Researcher: The target is a SWIM-type domain-containing protein from Micromonosporaceae: MRLSFDPEEPPEDPPAECVSPTVWRLSYRLHRSHQLAVADRCTCGDPFPCSSRRLVERGFLAALGVNTEVGRPGDLLDRLTQEER

The starting antibody Fv, numbered sequentially along each chain, is: VH: EVQLQESGPSLVKPSQTLSLTCSVTGDSDPFDYWSWIRKFPGNKLEYMGYIYVPELIYYHPSLKSRISITRDTSKNQYYLQLNSVTTEDTATYYCARPGEYYWGQGTSVTVSS VL: DIVLTQSPATLSVTPGDSVSLSCRASQSVSSSLHWYQQKSHESPRLLIKYASILLSGIPSRFSGSGSGTDFTLSINSVETEDFGMYFCQQSRQPPRTFGGGTKLEIK

A model of the two together, with the target as the first chain:
Amino acid sequence: MRLSFDPEEPPEDPPAECVSPTVWRLSYRLHRSHQLAVADRCTCGDPFPCSSRRLVERGFLAALGVNTEVGRPGDLLDRLTQEER
Amino acid sequence: EVQLQESGPSLVKPSQTLSLTCSVTGDSDPFDYWSWIRKFPGNKLEYMGYIYVPELIYYHPSLKSRISITRDTSKNQYYLQLNSVTTEDTATYYCARPGEYYWGQGTSVTVSS
Amino acid sequence: DIVLTQSPATLSVTPGDSVSLSCRASQSVSSSLHWYQQKSHESPRLLIKYASILLSGIPSRFSGSGSGTDFTLSINSVETEDFGMYFCQQSRQPPRTFGGGTKLEIK
């Protein structure tokens, strides 16, 4: 599969290769609230990349159909939902 | 911290396949993407492509018919193959990690008869 | 492909001078424009991401500005370690592209 977008610039709308639009949209919202800021900080205040950034990356990959989970199925969706809140 | 080291031949004949290896050491995330970039004589830089996982690869459109980027996560290595090379493929080749925070030292490849 | 045009091609200065390097995109890249430094026989080093975000470990005399098509890298009071090549790079639209570079050299 070939990416239609730059991995540092995920589109807001799920791309054509997306298999889970719900996971994509959750990941995108989290991506927007965890951006690079000055002094290598995340907009959340933690050092960049923060733990939420790693979760965002896995969320986008999972939305594209890549298996990123070790352990229980569905943990990624639960974590994305928790981080959004 | 991550360290990257390119290795491979320094001289390749026209029409042959260029094969390079990027060896990665240090703390790495298997779900990061990894890039191959080259710098031509005259200071022109080109992104050749990048790989997340075997299922998600990007290739520069001009190289699409000749390029293959692969990985071996058990060895923490990333590979570049460029088929049917010409003298125009003479360049310094780099591997790099996301955000291009980490670059290898580069390996110089000359394509010449 | 988005073409990035850097000017001037060469900039000759004396340490202590302040300089500005230009990068112009053939179409809007919003703020997805990044700056690299490359010294002789070294790998590129990322200085600024997203037009204006200075990375940790980069001296505060470096700054970036711009959005859309016109971008500037500024070095306030150039030091001897600043001489080398400077490249801009966009990530708005694949393929990622680099500018042709500006050589900053001692006068």

Modeller: All structures and binding effects here are predictions from modelled interfaces, not measurements.

Researcher: What happens with heavy Tyr59 to Phe and light Arg96 to Trp?

Modeller: The variant is predicted to bind far worse. Heavy Tyr59 only grazed target Arg2, but light Arg96 in CDR-L3 formed a salt bridge with target Asp6, which neutral Trp cannot do. That may explain it, though no reliable pose emerges.

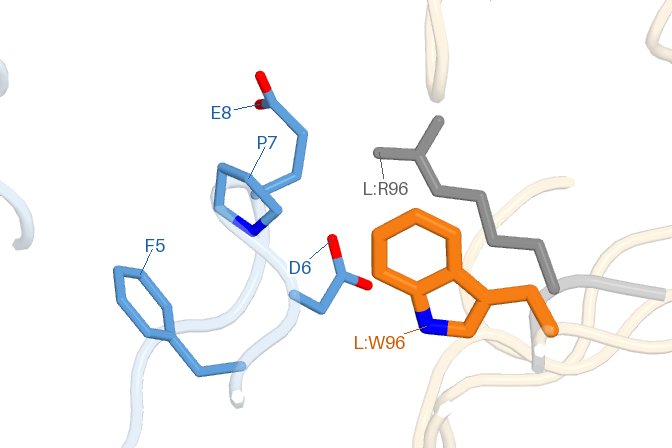
Light Arg96 to Trp near target Asp6, with the old side chain gray, the new one orange and target residues blue. Dashes in these pictures mark polar contacts in a single prediction; the description keeps to bonds found in a majority of the models.

Researcher: And heavy Phe31 to Ser and Tyr52 to Arg, with light Leu54 to Phe and Arg92 to Gly?

Modeller: This scores far below the start, and its pose is also uncertain. Heavy Phe31 in CDR-H1 lay against target Arg58, Leu61 and Thr68, and heavy Tyr52 in CDR-H2 against target Leu3, Pro7 and Leu61. Polar replacements probably suit this largely hydrophobic surface poorly. Both light positions were peripheral.

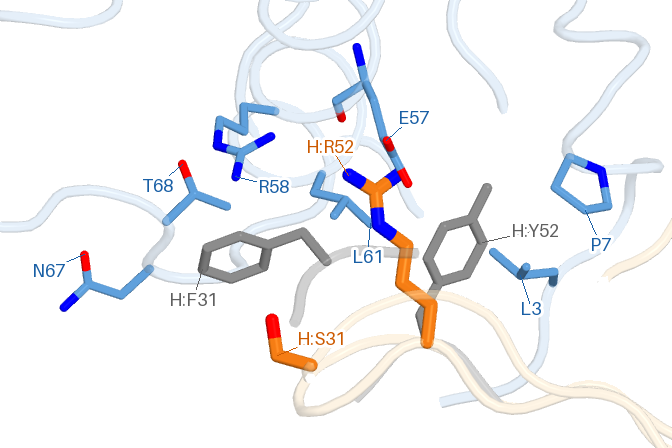
Heavy Phe31 to Ser and Tyr52 to Arg, overlaid on the earlier pose near target Pro7, Arg58 and Leu61.

Researcher: What about heavy Asp32 to Asn, Tyr52 to Ile and Glu55 to Ser, with light Arg96 to His?

Modeller: Expect a weaker binder. Heavy Asn32 removes a like-charge pairing with target Glu57, and heavy Ser55 keeps the backbone hydrogen bond to target Met1. But heavy Ile52 misses target Leu3, and light His96 offers target Asp6 a hydrogen bond instead of a salt bridge.

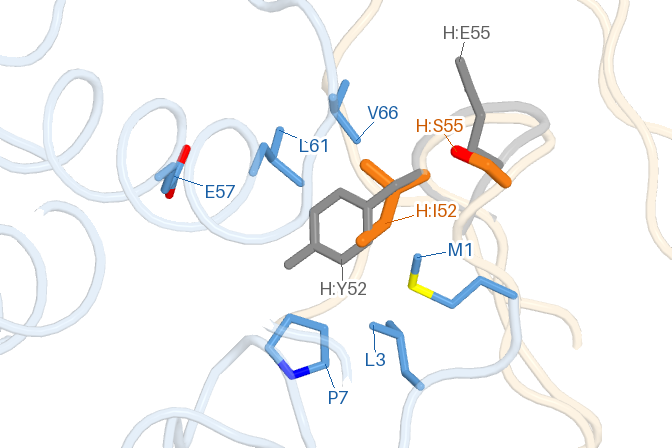
Heavy Tyr52 to Ile and Glu55 to Ser beside target Met1, Leu3 and Pro7.

Researcher: Next, heavy Tyr52 to Trp and Tyr101 to Arg?

Modeller: The pair is predicted to bind better and becomes the working design. The larger ring of heavy Trp52 keeps the old contacts and adds target Phe5 and Glu57. In CDR-H3, heavy Arg101 turns a glancing contact with target Asp40 into a salt bridge. Either could be responsible.

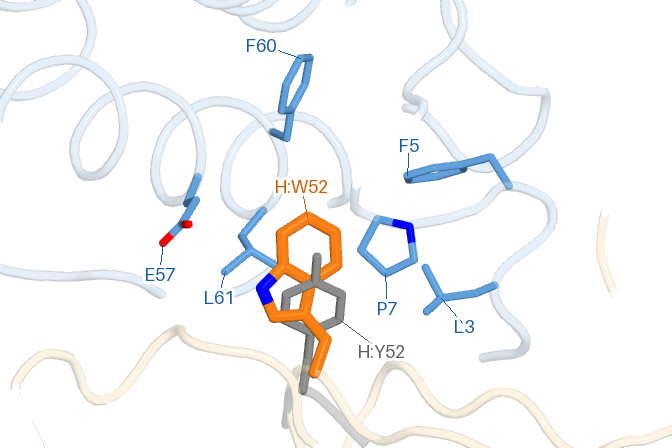
Heavy Tyr52 to Trp among target Leu3, Phe5, Pro7 and Leu61.

Researcher: From there, heavy Ser28 to Asp and Phe31 to Asp, with light Ile53 to Leu and Leu54 to Phe?

Modeller: These are computed to be unfavorable. Heavy Asp31 gains a salt bridge to target Arg58, but heavy Asp29 loses its own, and the ring's packing on target Arg58 and Thr68 goes. Heavy Asp28 finds no steady partner. New CDR-L2 contacts with target Val38 and Ala39 apparently cannot compensate.

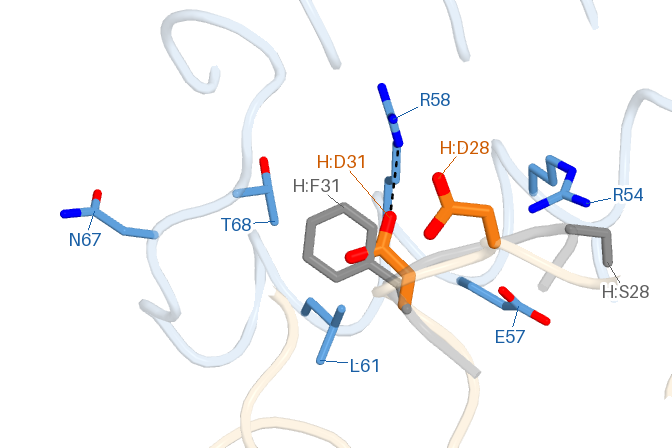
Heavy Phe31 to Asp and Ser28 to Asp near target Arg54, Arg58 and Leu61.

Researcher: How about heavy Phe31 to Gln and Tyr33 to Val, with light Ile53 to Val?

Modeller: That scores below the working design. Heavy Gln31 retains only target Leu61. Heavy Val33, lacking ring and hydroxyl, loses the packing and hydrogen bond with target Glu8, while light Val53 trades target Leu36 for Val38.

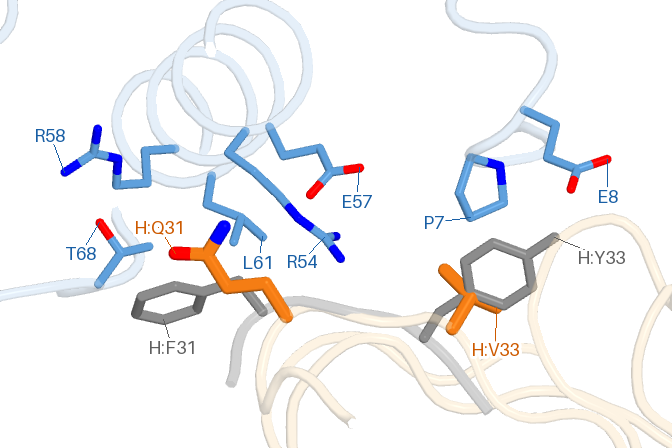
Heavy Phe31 to Gln and Tyr33 to Val near target Pro7, Glu8 and Leu61.

Researcher: And heavy Asp32 to Asn, with light Ser32 to Pro and Pro94 to Phe?

Modeller: Binding is predicted to be worse. Light Phe94 adds packing on target Asp6, but light Pro32 in CDR-L1 cannot donate serine's hydrogen bond to target Glu9, and light Lys49 loses its salt bridge to target Glu8. Heavy Asn32 sheds a charge near target Glu57, but heavy Glu100 now approaches it.

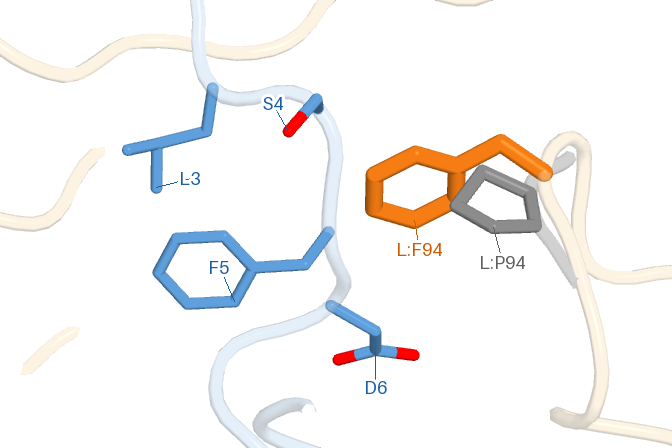
Light Pro94 to Phe beside target Phe5 and Asp6.

Researcher: What of heavy Asp29 to Phe and Ile57 to Thr, with light Ser32 to Lys and Pro94 to Leu?

Modeller: This is expected to be a stronger binder, and all four carry forward. Heavy Phe29 gives up salt bridges to target Arg54 and Arg58 but lies against both, and no longer repels target Glu57. Light Lys32 forms a salt bridge with target Glu9. Heavy Thr57 adds a backbone bond to target Met1, and light Leu94 reaches target Asp6 as well as Phe5.

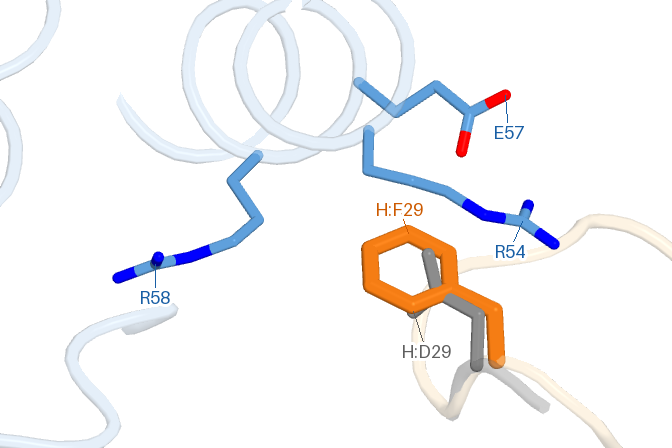
Heavy Asp29 to Phe against target Arg54, Glu57 and Arg58.

Researcher: Then heavy Phe31 to Ile and Leu56 to His?

Modeller: The prediction is for worse binding. Heavy His56 keeps leucine's contacts with target Met1, Leu3 and Val66, though it is more polar. Heavy Ile31 abandons the ring's partners for target Glu57, suggesting that hydrophobicity alone is insufficient there.

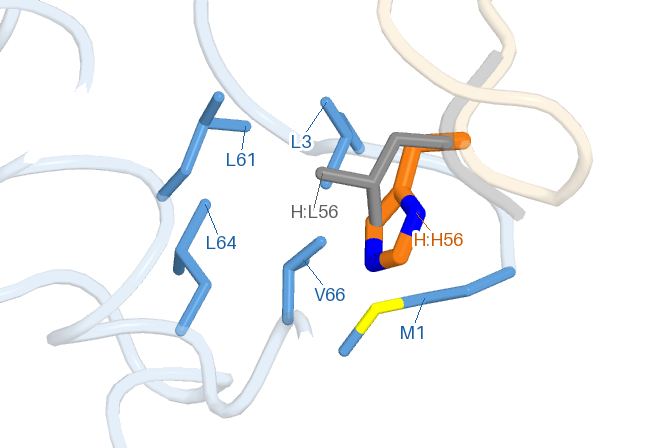
Heavy Leu56 to His among target Met1, Leu3 and Val66.

Researcher: Heavy Phe31 to Ser, Trp52 to Phe and Gly99 to Gln?

Modeller: Together they score far below the working design. Heavy Ser31 shifts to target Arg54 and Glu57, heavy Phe52 loses target Leu3, and heavy Thr57 loses its backbone bonds. Heavy Gln99 hydrogen-bonds to target Glu8 and Glu9, but shrinking two aromatics probably costs more.

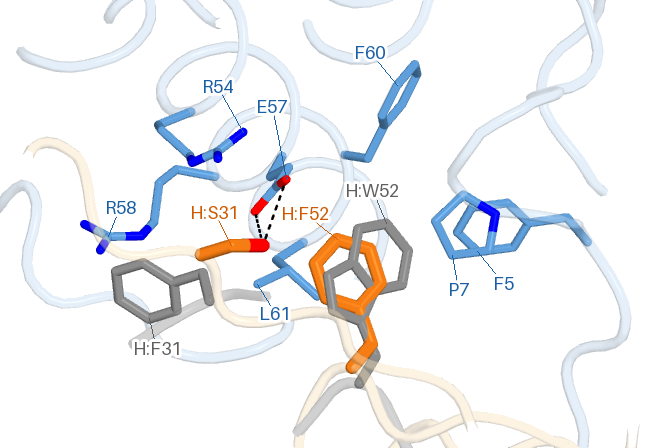
Heavy Trp52 to Phe and Phe31 to Ser near target Phe5, Glu57 and Leu61.

Researcher: And heavy Trp52 to Phe and Arg97 to Asp, with light Tyr50 to Thr and Leu54 to Ile?

Modeller: A much weaker binder is expected. Heavy Phe52 misses target Leu3 and Phe5, and light Thr50 drops tyrosine's hydrogen bond to target Glu9. Heavy Asp97 removes a like charge near target Arg54 but, like light Ile54, makes no lasting contact.

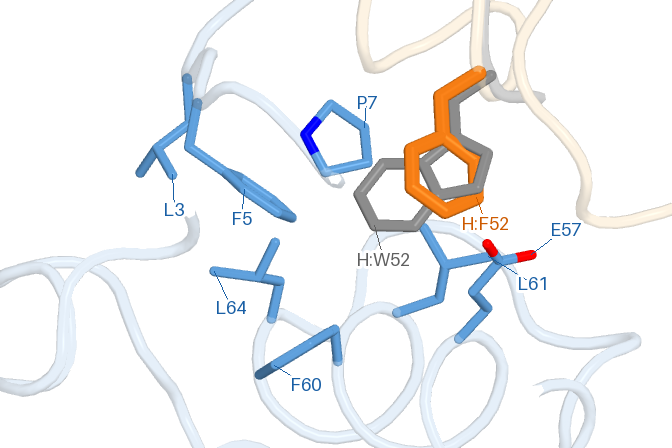
Heavy Trp52 to Phe near target Leu3, Phe5 and Pro7.

Researcher: What about heavy Val53 to Gly and Gly99 to Gln, with light Tyr50 to Leu?

Modeller: These are computed to be favorable and join the working design. Light Leu50 leaves target Glu9 for hydrophobic Leu36, and heavy Gln99 rests on target Glu8. Heavy Gly53 sacrifices valine's packing but may let CDR-H2 settle, since heavy Trp52 now reaches target Phe60 and heavy Pro54 meets target Val66. Heavy Asp27 also pairs with target Arg54.

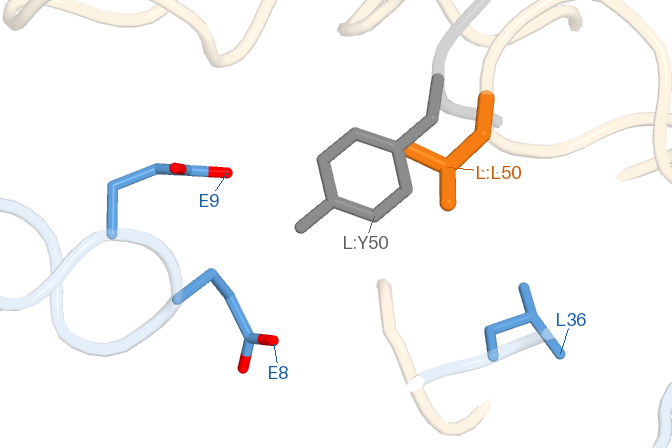
Light Tyr50 to Leu near target Glu8, Glu9 and Leu36.

Researcher: Next, heavy Tyr33 to Leu, Tyr50 to Glu and Thr57 to Val?

Modeller: That is predicted to bind worse. Heavy Leu33 loses target Glu8, and heavy Glu50 loses the hydrogen bond to target Phe5's backbone and most contact with Pro7. Heavy Val57 preserves its backbone bonds, but heavy Phe31 leaves its usual patch.

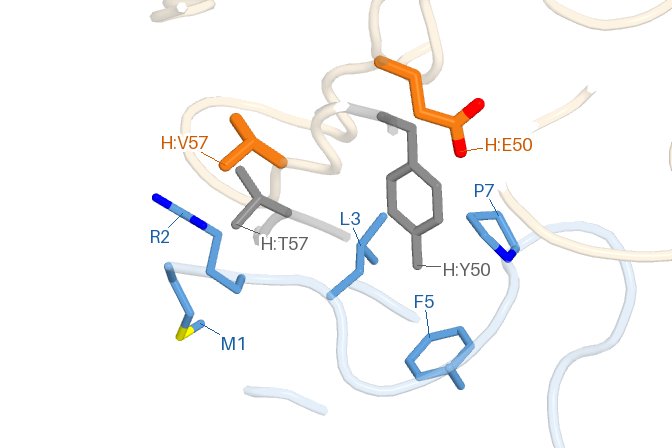
Heavy Thr57 to Val and Tyr50 to Glu along target Met1, Leu3, Phe5 and Pro7.

Researcher: And heavy Phe29 to Glu and Asp32 to Asn, with light Ser91 to Asn and Leu94 to Arg?

Modeller: The set scores below the working design. Heavy Glu29 swaps ring packing for a salt bridge to target Arg54, while heavy Asp27 loses that same partner. Light Arg94 adds hydrogen bonds to the backbone of target Leu3 and Phe5, apparently not enough. Both asparagines make only marginal contact.

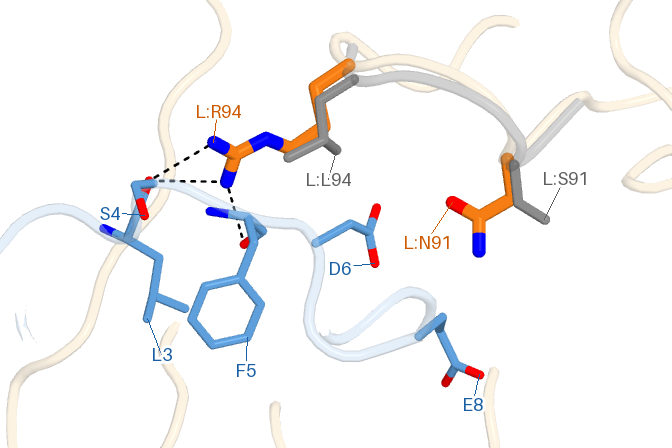
Light Leu94 to Arg and Ser91 to Asn near target Leu3, Phe5 and Asp6.

Researcher: Heavy Asp27 to Glu and Thr57 to Phe?

Modeller: The computed effect is strongly unfavorable. Heavy Glu27 keeps the charge yet loses the salt bridge to target Arg54. Heavy Phe57 keeps its backbone bonds and covers target Met1 and Arg2, perhaps displacing heavy Tyr59 from the latter. The contacts don't fully explain so large a drop.

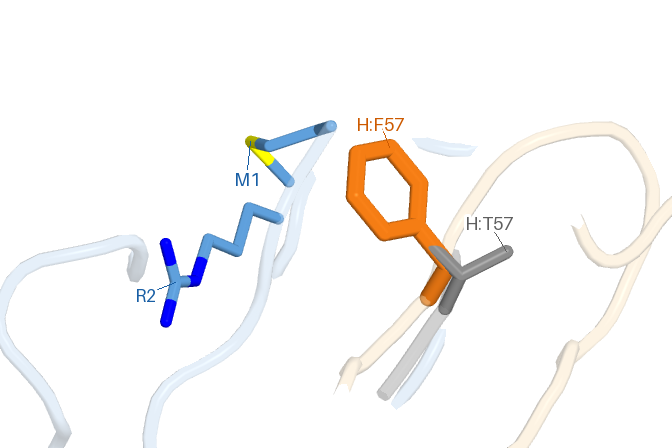
Heavy Thr57 to Phe beside target Met1 and Arg2.

Researcher: What about heavy Phe29 to Asp, Trp52 to Tyr and Arg101 to Leu, with light Leu94 to Ile?

Modeller: It is expected to be a far weaker binder. Heavy Leu101 forfeits the salt bridge to target Asp40, and heavy Asp29 exchanges packing for one with target Arg58. Heavy Tyr52 hydrogen-bonds to target Glu57 but loses Phe60. Light Ile94 keeps leucine's contacts.

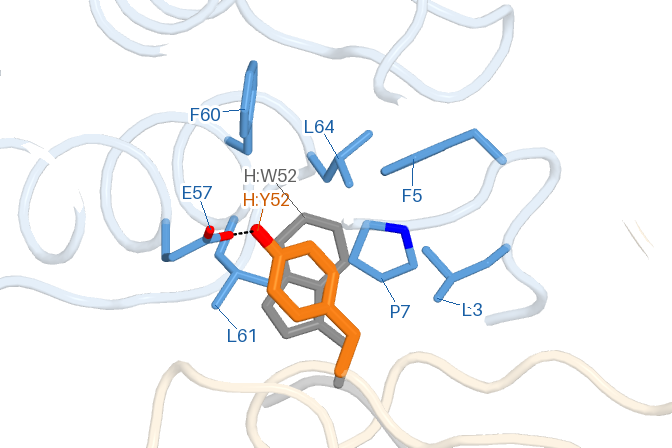
Heavy Trp52 to Tyr near target Glu57, Phe60 and Leu61.

Researcher: Which design is best overall?

Modeller: The one from round twelve, predicted to bind far better than the start, with a confidently modelled interface: VH: EVQLQESGPSLVKPSQTLSLTCSVTGDSFPFDYWSWIRKFPGNKLEYMGYIWGPELTYYHPSLKSRISITRDTSKNQYYLQLNSVTTEDTATYYCARPQERYWGQGTSVTVSS VL: DIVLTQSPATLSVTPGDSVSLSCRASQSVSSKLHWYQQKSHESPRLLIKLASILLSGIPSRFSGSGSGTDFTLSINSVETEDFGMYFCQQSRQLPRTFGGGTKLEIK

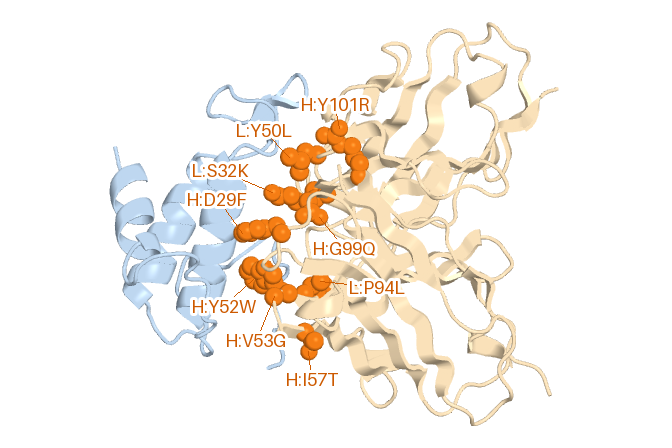
The final complex, with the target pale blue, the binder pale orange and side chains that differ from the start as orange spheres.

Researcher: What does this target want from a binder?

Modeller: The predictions favor large aromatics at the core: heavy Trp52 against target Leu3, Phe5, Pro7, Phe60 and Leu61, heavy Phe29 and Phe31 along the helix bearing target Arg58, and heavy Tyr33 and Tyr50 around target Pro7. Leucines suit heavy 56 and light 50 and 94, while the CDR-H2 backbone pairs with target Met1 and Leu3.

They also favor complementary charges: light Arg96, light Lys32 and heavy Arg101 for target Asp6, Glu9 and Asp40, and heavy Asp27 for target Arg54. Avoid shrinking the core aromatics or trading heavy Phe29 or Phe31 for an acid, even to gain a salt bridge. Since every round combined changes, these individual preferences remain inferences.